# Mutating a minibinder against a DUF3489 domain-containing protein

The target is a DUF3489 domain-containing protein from Rhodobacterales.

Target sequence: MSKPKQTKTETVRAMLAQPQGASLEAICKATGWQPHSARAVLSGFRKAGYQIERSAPERGKTSGSIYRITAEPEAAE

Starting binder sequence: MSEREVREAMDEDEGAAERLVRRAGSREAARLYKEYMRLFSQDLGSDATYDRMQSLMNEIIRIVGRRLAN

The predicted pose of the binder on its target:
């Protein structure tokens, strides 16, 4: 059985779609991107129409926040 | 400043990168930062877009670190 290779962006979307969400650190580990690129990906999802909730389980920088998709784009393709 | 120190400082807050680029006084770094911000403001990009943004920031960090080194 062959498995199609997902893009890194698709991997991030899948991570954010999980009930537990994903931290910025987890996104960076999965993609190999630095925090500034991971933040850009999140911004891109928001601009595409995804609703992304940020939970801050520990105070401080955004690296401790958990991001989770709460709504997907409703626009027709 | 070392590249590590520059990277850490840029992650401190949203305005830190712009301030460091301005302090470095490099037109090359400023142009790269402008392109980075342009890509950052667009709709959801491809993996190549985000790879490009990472490359831009890496080069910016190199230039800033060199310019602000003792």

All structures and binding changes described here are computed predictions, not experimental observations.

## 1. Q54I

What happens when isoleucine replaces Q54 in the binder's fourth helix?

Prediction: Q54I is predicted to diminish binding sharply. The glutamine rests against target W33 and Q34 and hydrogen-bonds to the Q34 backbone. Isoleucine's side chain cannot make that bond, which may be why the mutant has no reliably modelled complex. Q54 stays.

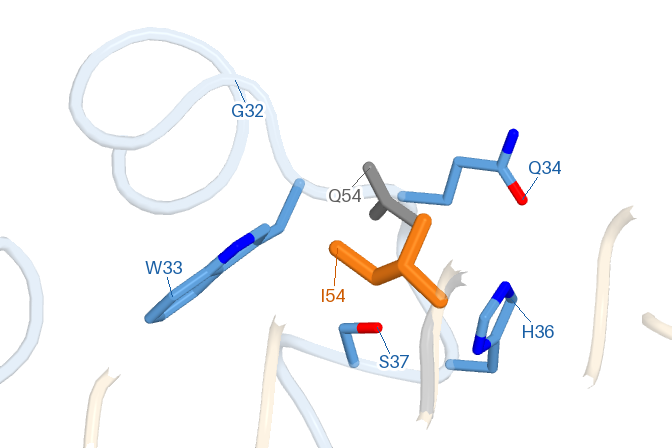
Q54I overlaid on the parent's pose, with the old side chain gray, the new one orange, and target G32, W33, Q34, H36 and S37 blue. The close-ups each come from a single predicted structure, whose polar contacts are dashed; only those that persist from model to model count as bonds in the text.

## 2. N58Y

How does N58Y, one turn further along the helix, fare?

Prediction: Predicted binding is far weaker, so N58 remains. The asparagine hydrogen-bonds to target Q34. A bulky ring may not fit here, but the mutant's placement is too uncertain to show the cause.

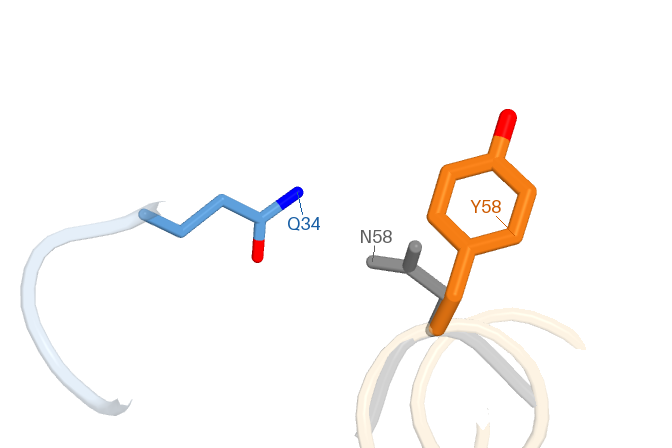
N58Y superimposed on the parent's pose, beside target Q34.

## 3. D11V

What does D11V do in the binder's first helix?

Prediction: Predicted affinity increases. A salt bridge to target R39 gives way to valine packing against target P35, and binder residues 10 and 11 both gain backbone hydrogen bonds with R39. These contacts apparently outweigh the charge pair, and D11V enters the parent sequence.

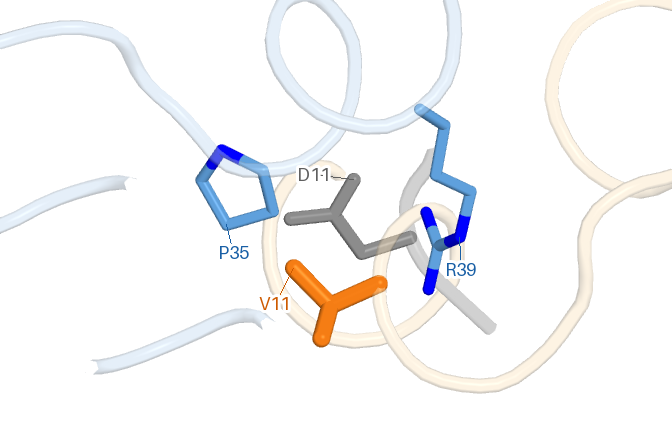
D11V with target P35 and R39.

## 4. D47H

What follows from D47H, near the start of the fourth helix?

Prediction: This mutant is expected to be a much weaker binder. D47 lies against target T7, K8 and W33, hydrogen-bonding to T9 and the backbone of K8 and T9. A small carboxylate suits backbone amides, and histidine probably cannot copy that arrangement, though no dependable pose emerges. D47 is retained.

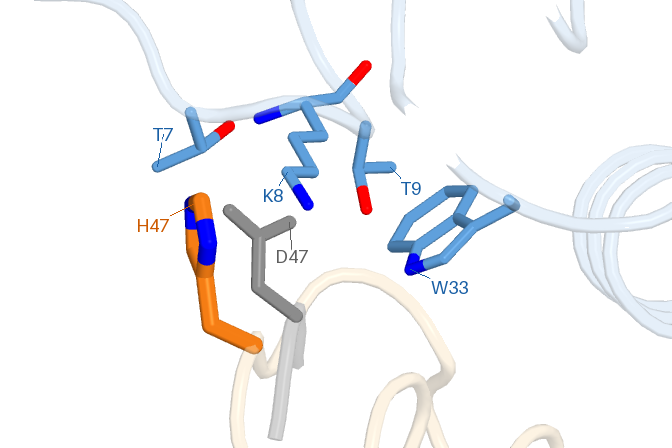
D47H overlaid on the parent's pose, with target T7, K8, T9 and W33.

## 5. L44E

How does the binder respond to L44E, in the loop before its fourth helix?

Prediction: Predicted affinity decreases steeply, and L44 stays. Leucine nestles against target T9, G44 and F45. The mutant cannot be placed with confidence, plausibly because burying a charge on this largely nonpolar patch is costly.

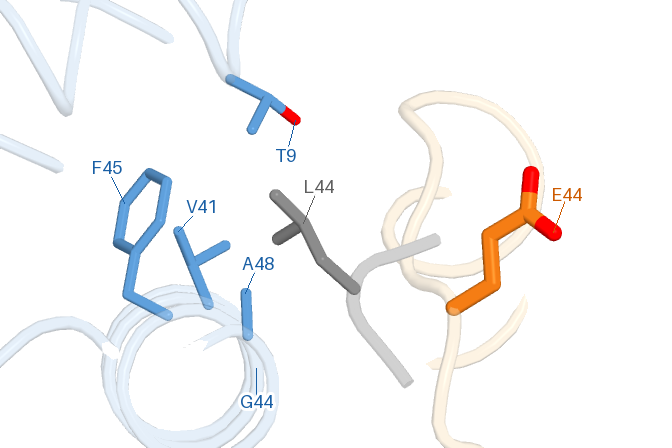
L44E with target T9, V41, G44, F45 and A48.

## 6. M57Q

What is the effect of M57Q in the fourth helix?

Prediction: The mutation is predicted to diminish binding greatly and is dropped. Methionine lies against target H36. Glutamine is similar in length but polar, so it may cover the ring poorly, although the mutant's binding position is unresolved.

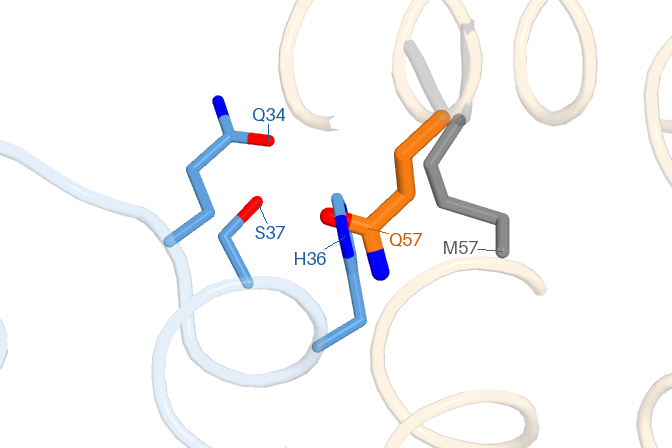
M57Q laid over the parent's pose, near target Q34, H36 and S37.

## 7. M10V/V11N

What happens when two first-helix neighbours change together in M10V/V11N?

Prediction: Predicted binding is stronger, and both mutations join the parent sequence. V10 packs against target H36. N11 keeps the contacts with target P35 and R39 and adds a hydrogen bond to target Q34, while binder N58 loses its own bond to Q34. Neither mutation can be credited separately.

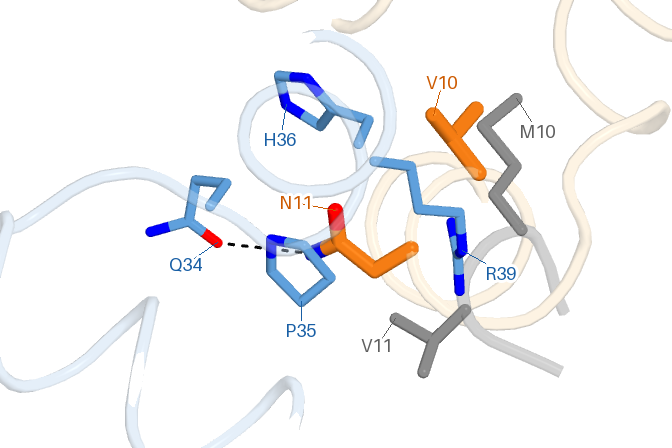
M10V/V11N with target Q34, P35, H36 and R39.

## 8. D43G

What comes of removing a loop side chain with D43G?

Prediction: D43G is predicted to boost binding and is carried forward. Both aspartate and glycine only graze target G44 and K47. Nearby, however, binder L44 trades target T9 for A48, and binder Y50 picks up T9. Glycine's flexibility may let the loop settle more favorably.

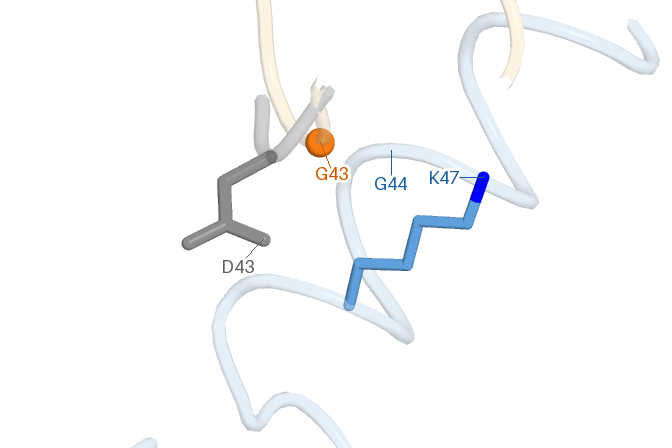
D43G with target G44 and K47.

## 9. Y36W

How does a larger ring in the third helix, Y36W, perform?

Prediction: The mutant is expected to be a stronger binder and becomes the parent sequence. Tyrosine only brushes target H36 and A40, and tryptophan only H36, so local contacts do not explain the gain. Binder Q54 adds a backbone hydrogen bond with target S37, suggesting an indirect effect.

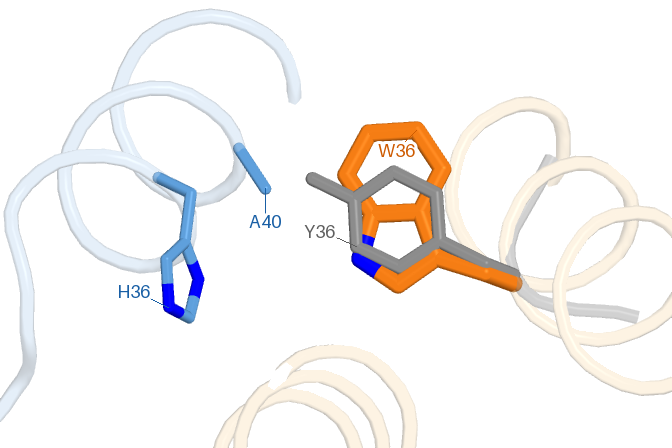
Y36W with target H36 and A40.

## 10. L44Y/Y50M

What results from L44Y/Y50M, spanning the loop and fourth helix?

Prediction: Predicted binding is much weaker, and neither mutation is kept. Y44 retains leucine's partners and adds target T9. M50 still meets target W33, A40 and V41 but swaps T9 for S37. Binder D51 loses its salt bridge to target K8, and binder Q54 its bond to S37. Either mutation could be unsettling the fourth helix.

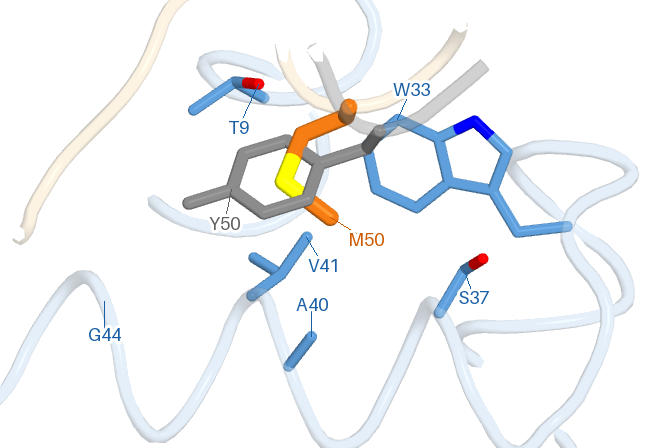
Y50M with target T9, W33, S37, A40, V41 and G44.

## 11. E12F

Does E12F, in the first helix, make a difference?

Prediction: Predicted affinity is about the same. A hydrogen bond to target S63 is exchanged for packing against target P35, and binder Q54 gains packing with target S37. The trade seems even, and E12 stays.

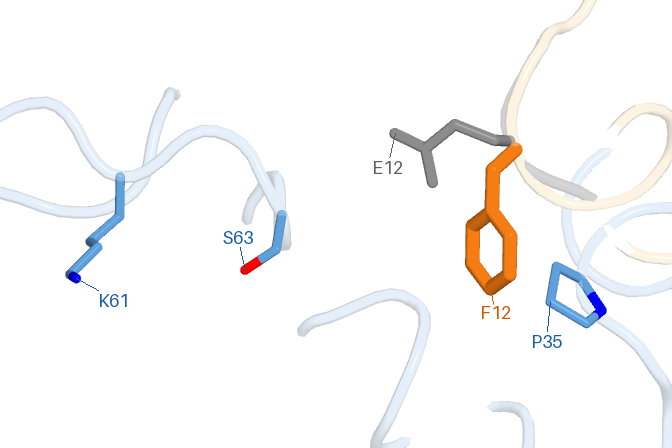
E12F with target P35, K61 and S63.

## 12. Q54N

What happens when Q54N shortens the side chain by one carbon?

Prediction: Predicted binding is essentially unchanged. Asparagine gives up glutamine's bond to the target G32 backbone and its packing against Q34 and H36. It still touches W33 and bonds to the Q34 backbone, and added contacts with target S37 probably compensate. The parent sequence keeps Q54.

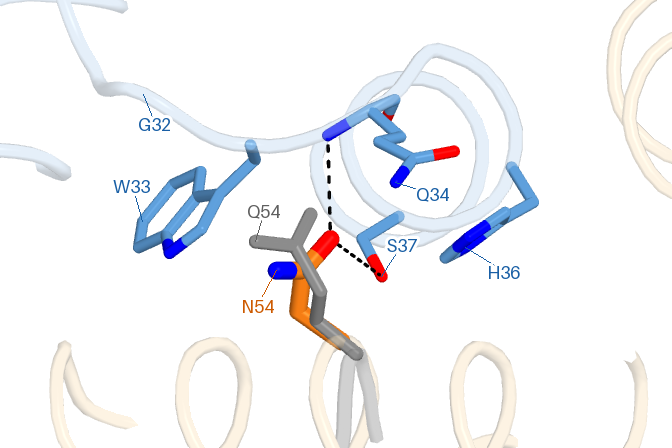
Q54N with target G32, W33, Q34, H36 and S37.

## 13. F40Y

What does the extra hydroxyl of F40Y do in the third helix?

Prediction: The mutant is expected to bind about equally well. Both residues lie against target A40 and S43 and make a backbone hydrogen bond with target K47. Tyrosine adds a bond to S43, which may merely replace one with water. F40 remains.

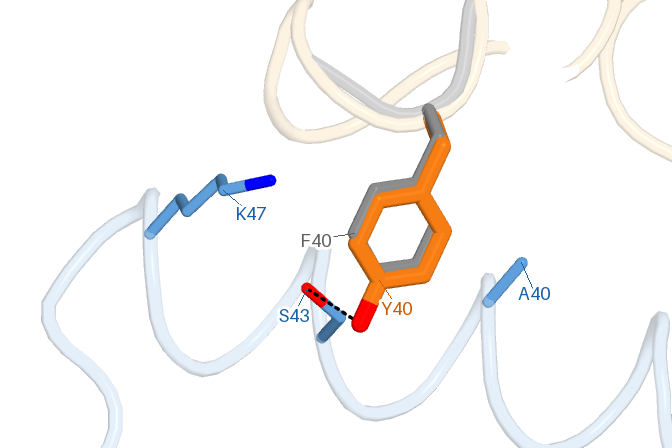
F40Y with target A40, S43 and K47.

## 14. Q54D

How does the fourth helix take the negative charge of Q54D?

Prediction: Predicted affinity holds roughly steady, and Q54 stays. Like asparagine, aspartate packs against target W33 and S37 and hydrogen-bonds to S37 and the Q34 backbone. Set beside Q54I, this suggests that polar bonding matters more here than charge.

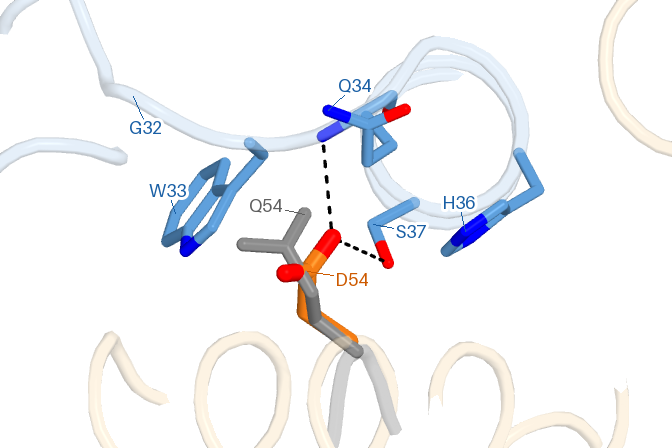
Q54D with target G32, W33, Q34, H36 and S37.

## 15. S41A

What is the outcome of S41A, late in the third helix?

Prediction: Predicted binding hardly moves. Serine and alanine each make only glancing contact with target K47, so the hydroxyl appears to contribute little. The parent sequence is unchanged.

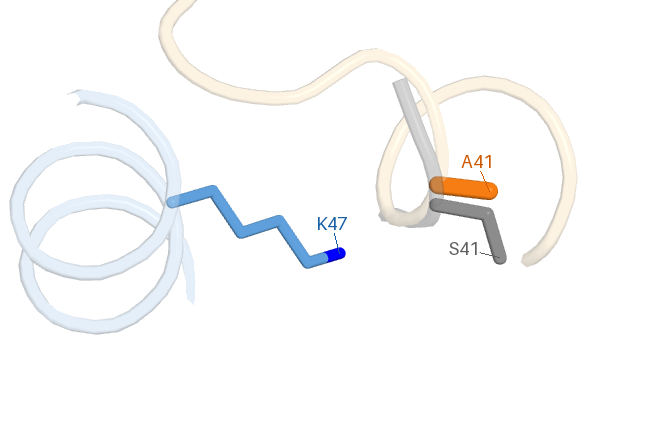
S41A beside target K47.

## 16. G43L/D47E

What happens when G43L/D47E enlarges residues in the loop and fourth helix?

Prediction: Predicted affinity decreases sharply, and the pair is discarded. L43 gains packing against target K47. E47 still contacts target T7 and K8 but loses aspartate's hydrogen bonds to T9. The longer acid may overshoot its site, or the loop may need glycine's flexibility; this mutant cannot separate the two.

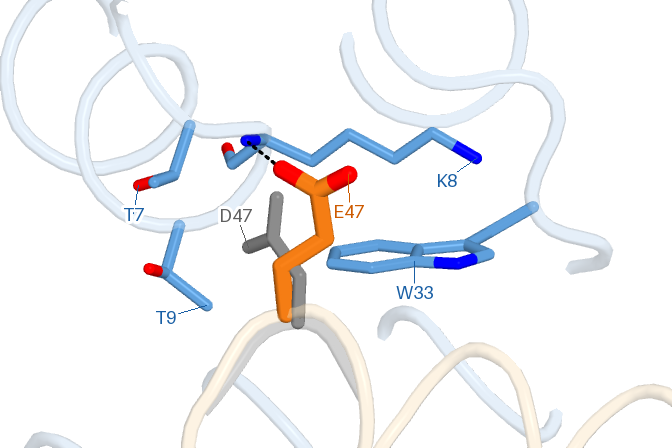
D47E with target T7, K8, T9 and W33.

## 17. L44V/Q54S

How do the smaller side chains of L44V/Q54S fare?

Prediction: Together they are predicted to diminish binding substantially, so neither is adopted. V44 reaches target G44 and F45 but not A48, and binder Y50 loses target T9. S54 lacks glutamine's hydrogen bonds and only skims target W33, H36 and S37. Both may be too short, though their separate effects are unknown.

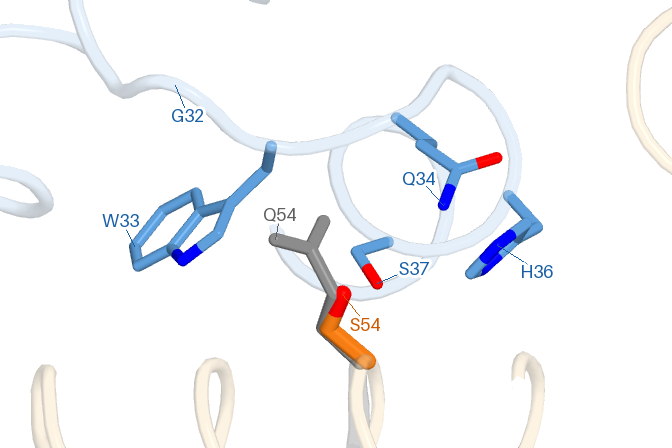
Q54S with target G32, W33, Q34, H36 and S37.

## 18. D51M

What does D51M change in the fourth helix?

Prediction: The mutant is expected to be a far weaker binder. Aspartate forms a salt bridge with target K8 and a hydrogen bond with target W33, whereas methionine finds no lasting partner. Losing these polar links likely explains the drop, and D51 stays.

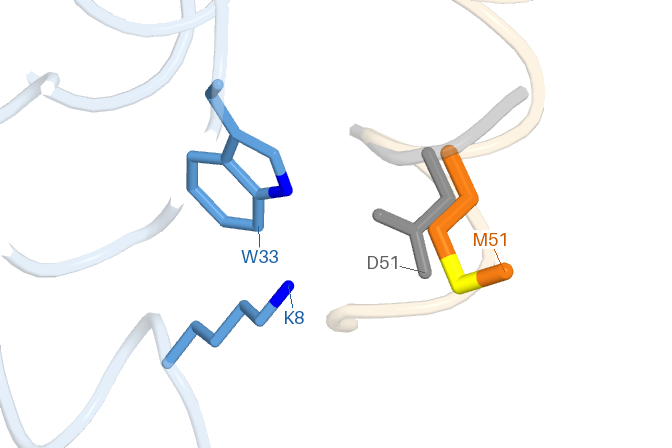
D51M with target K8 and W33.

## 19. S41D

What follows when S41D adds an acid to the third helix?

Prediction: Predicted affinity is little changed, so S41 remains. Where serine scarcely reaches target K47, aspartate forms a salt bridge. The cost of stripping water from both charges may cancel the benefit.

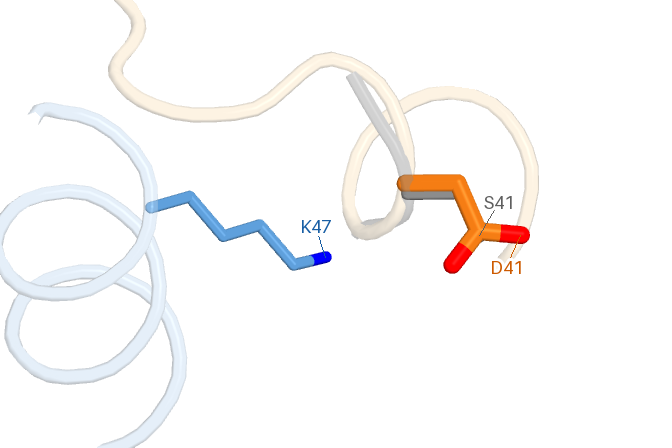
S41D beside target K47.

## The best design and what the target wants

The best design overall carries M10V/D11N/Y36W/D43G. Its predicted binding is far stronger than that of the starting binder, and its interface is modelled with confidence.

Final sequence: MSEREVREAVNEDEGAAERLVRRAGSREAARLYKEWMRLFSQGLGSDATYDRMQSLMNEIIRIVGRRLAN

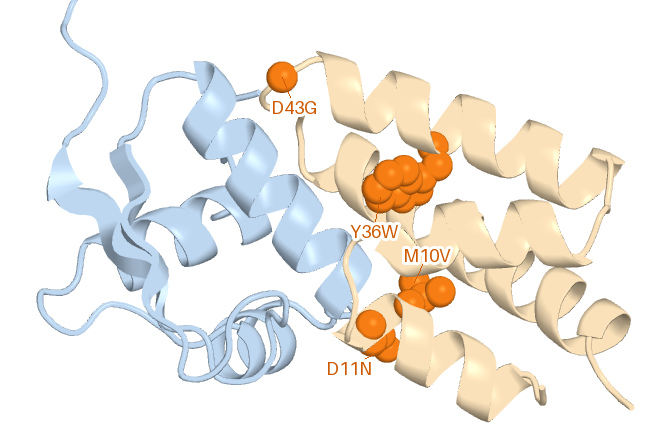
The final complex, with the target pale blue, the binder pale orange and side chains that differ from the start as orange spheres.

The predictions favor an interface carried by the binder's fourth helix and the preceding loop. Its polar anchors are aspartate at 47 for target T9 and the adjoining backbone, aspartate at 51 for target K8 and W33, and glutamine, asparagine or aspartate at 54 for the target Q34 backbone. For packing, they favor leucine at 44 against target G44, F45 and A48, and methionine at 57 against target H36. Binder Y50 covers target T9, W33, A40 and V41, though it is never changed alone.

Around this core, the predictions favor glycine at binder position 43, tryptophan at 36, and valine at 10 paired with asparagine at 11. Position 40 accepts phenylalanine or tyrosine, and 12 and 41 tolerate the mutations tried. They argue against a charge at 44, histidine at 47, nonpolar replacements at 51 or 54, glutamine at 57 and tyrosine at 58, and against the paired mutations that resize core residues. An extra hydrogen bond or salt bridge at the rim does not necessarily raise predicted affinity.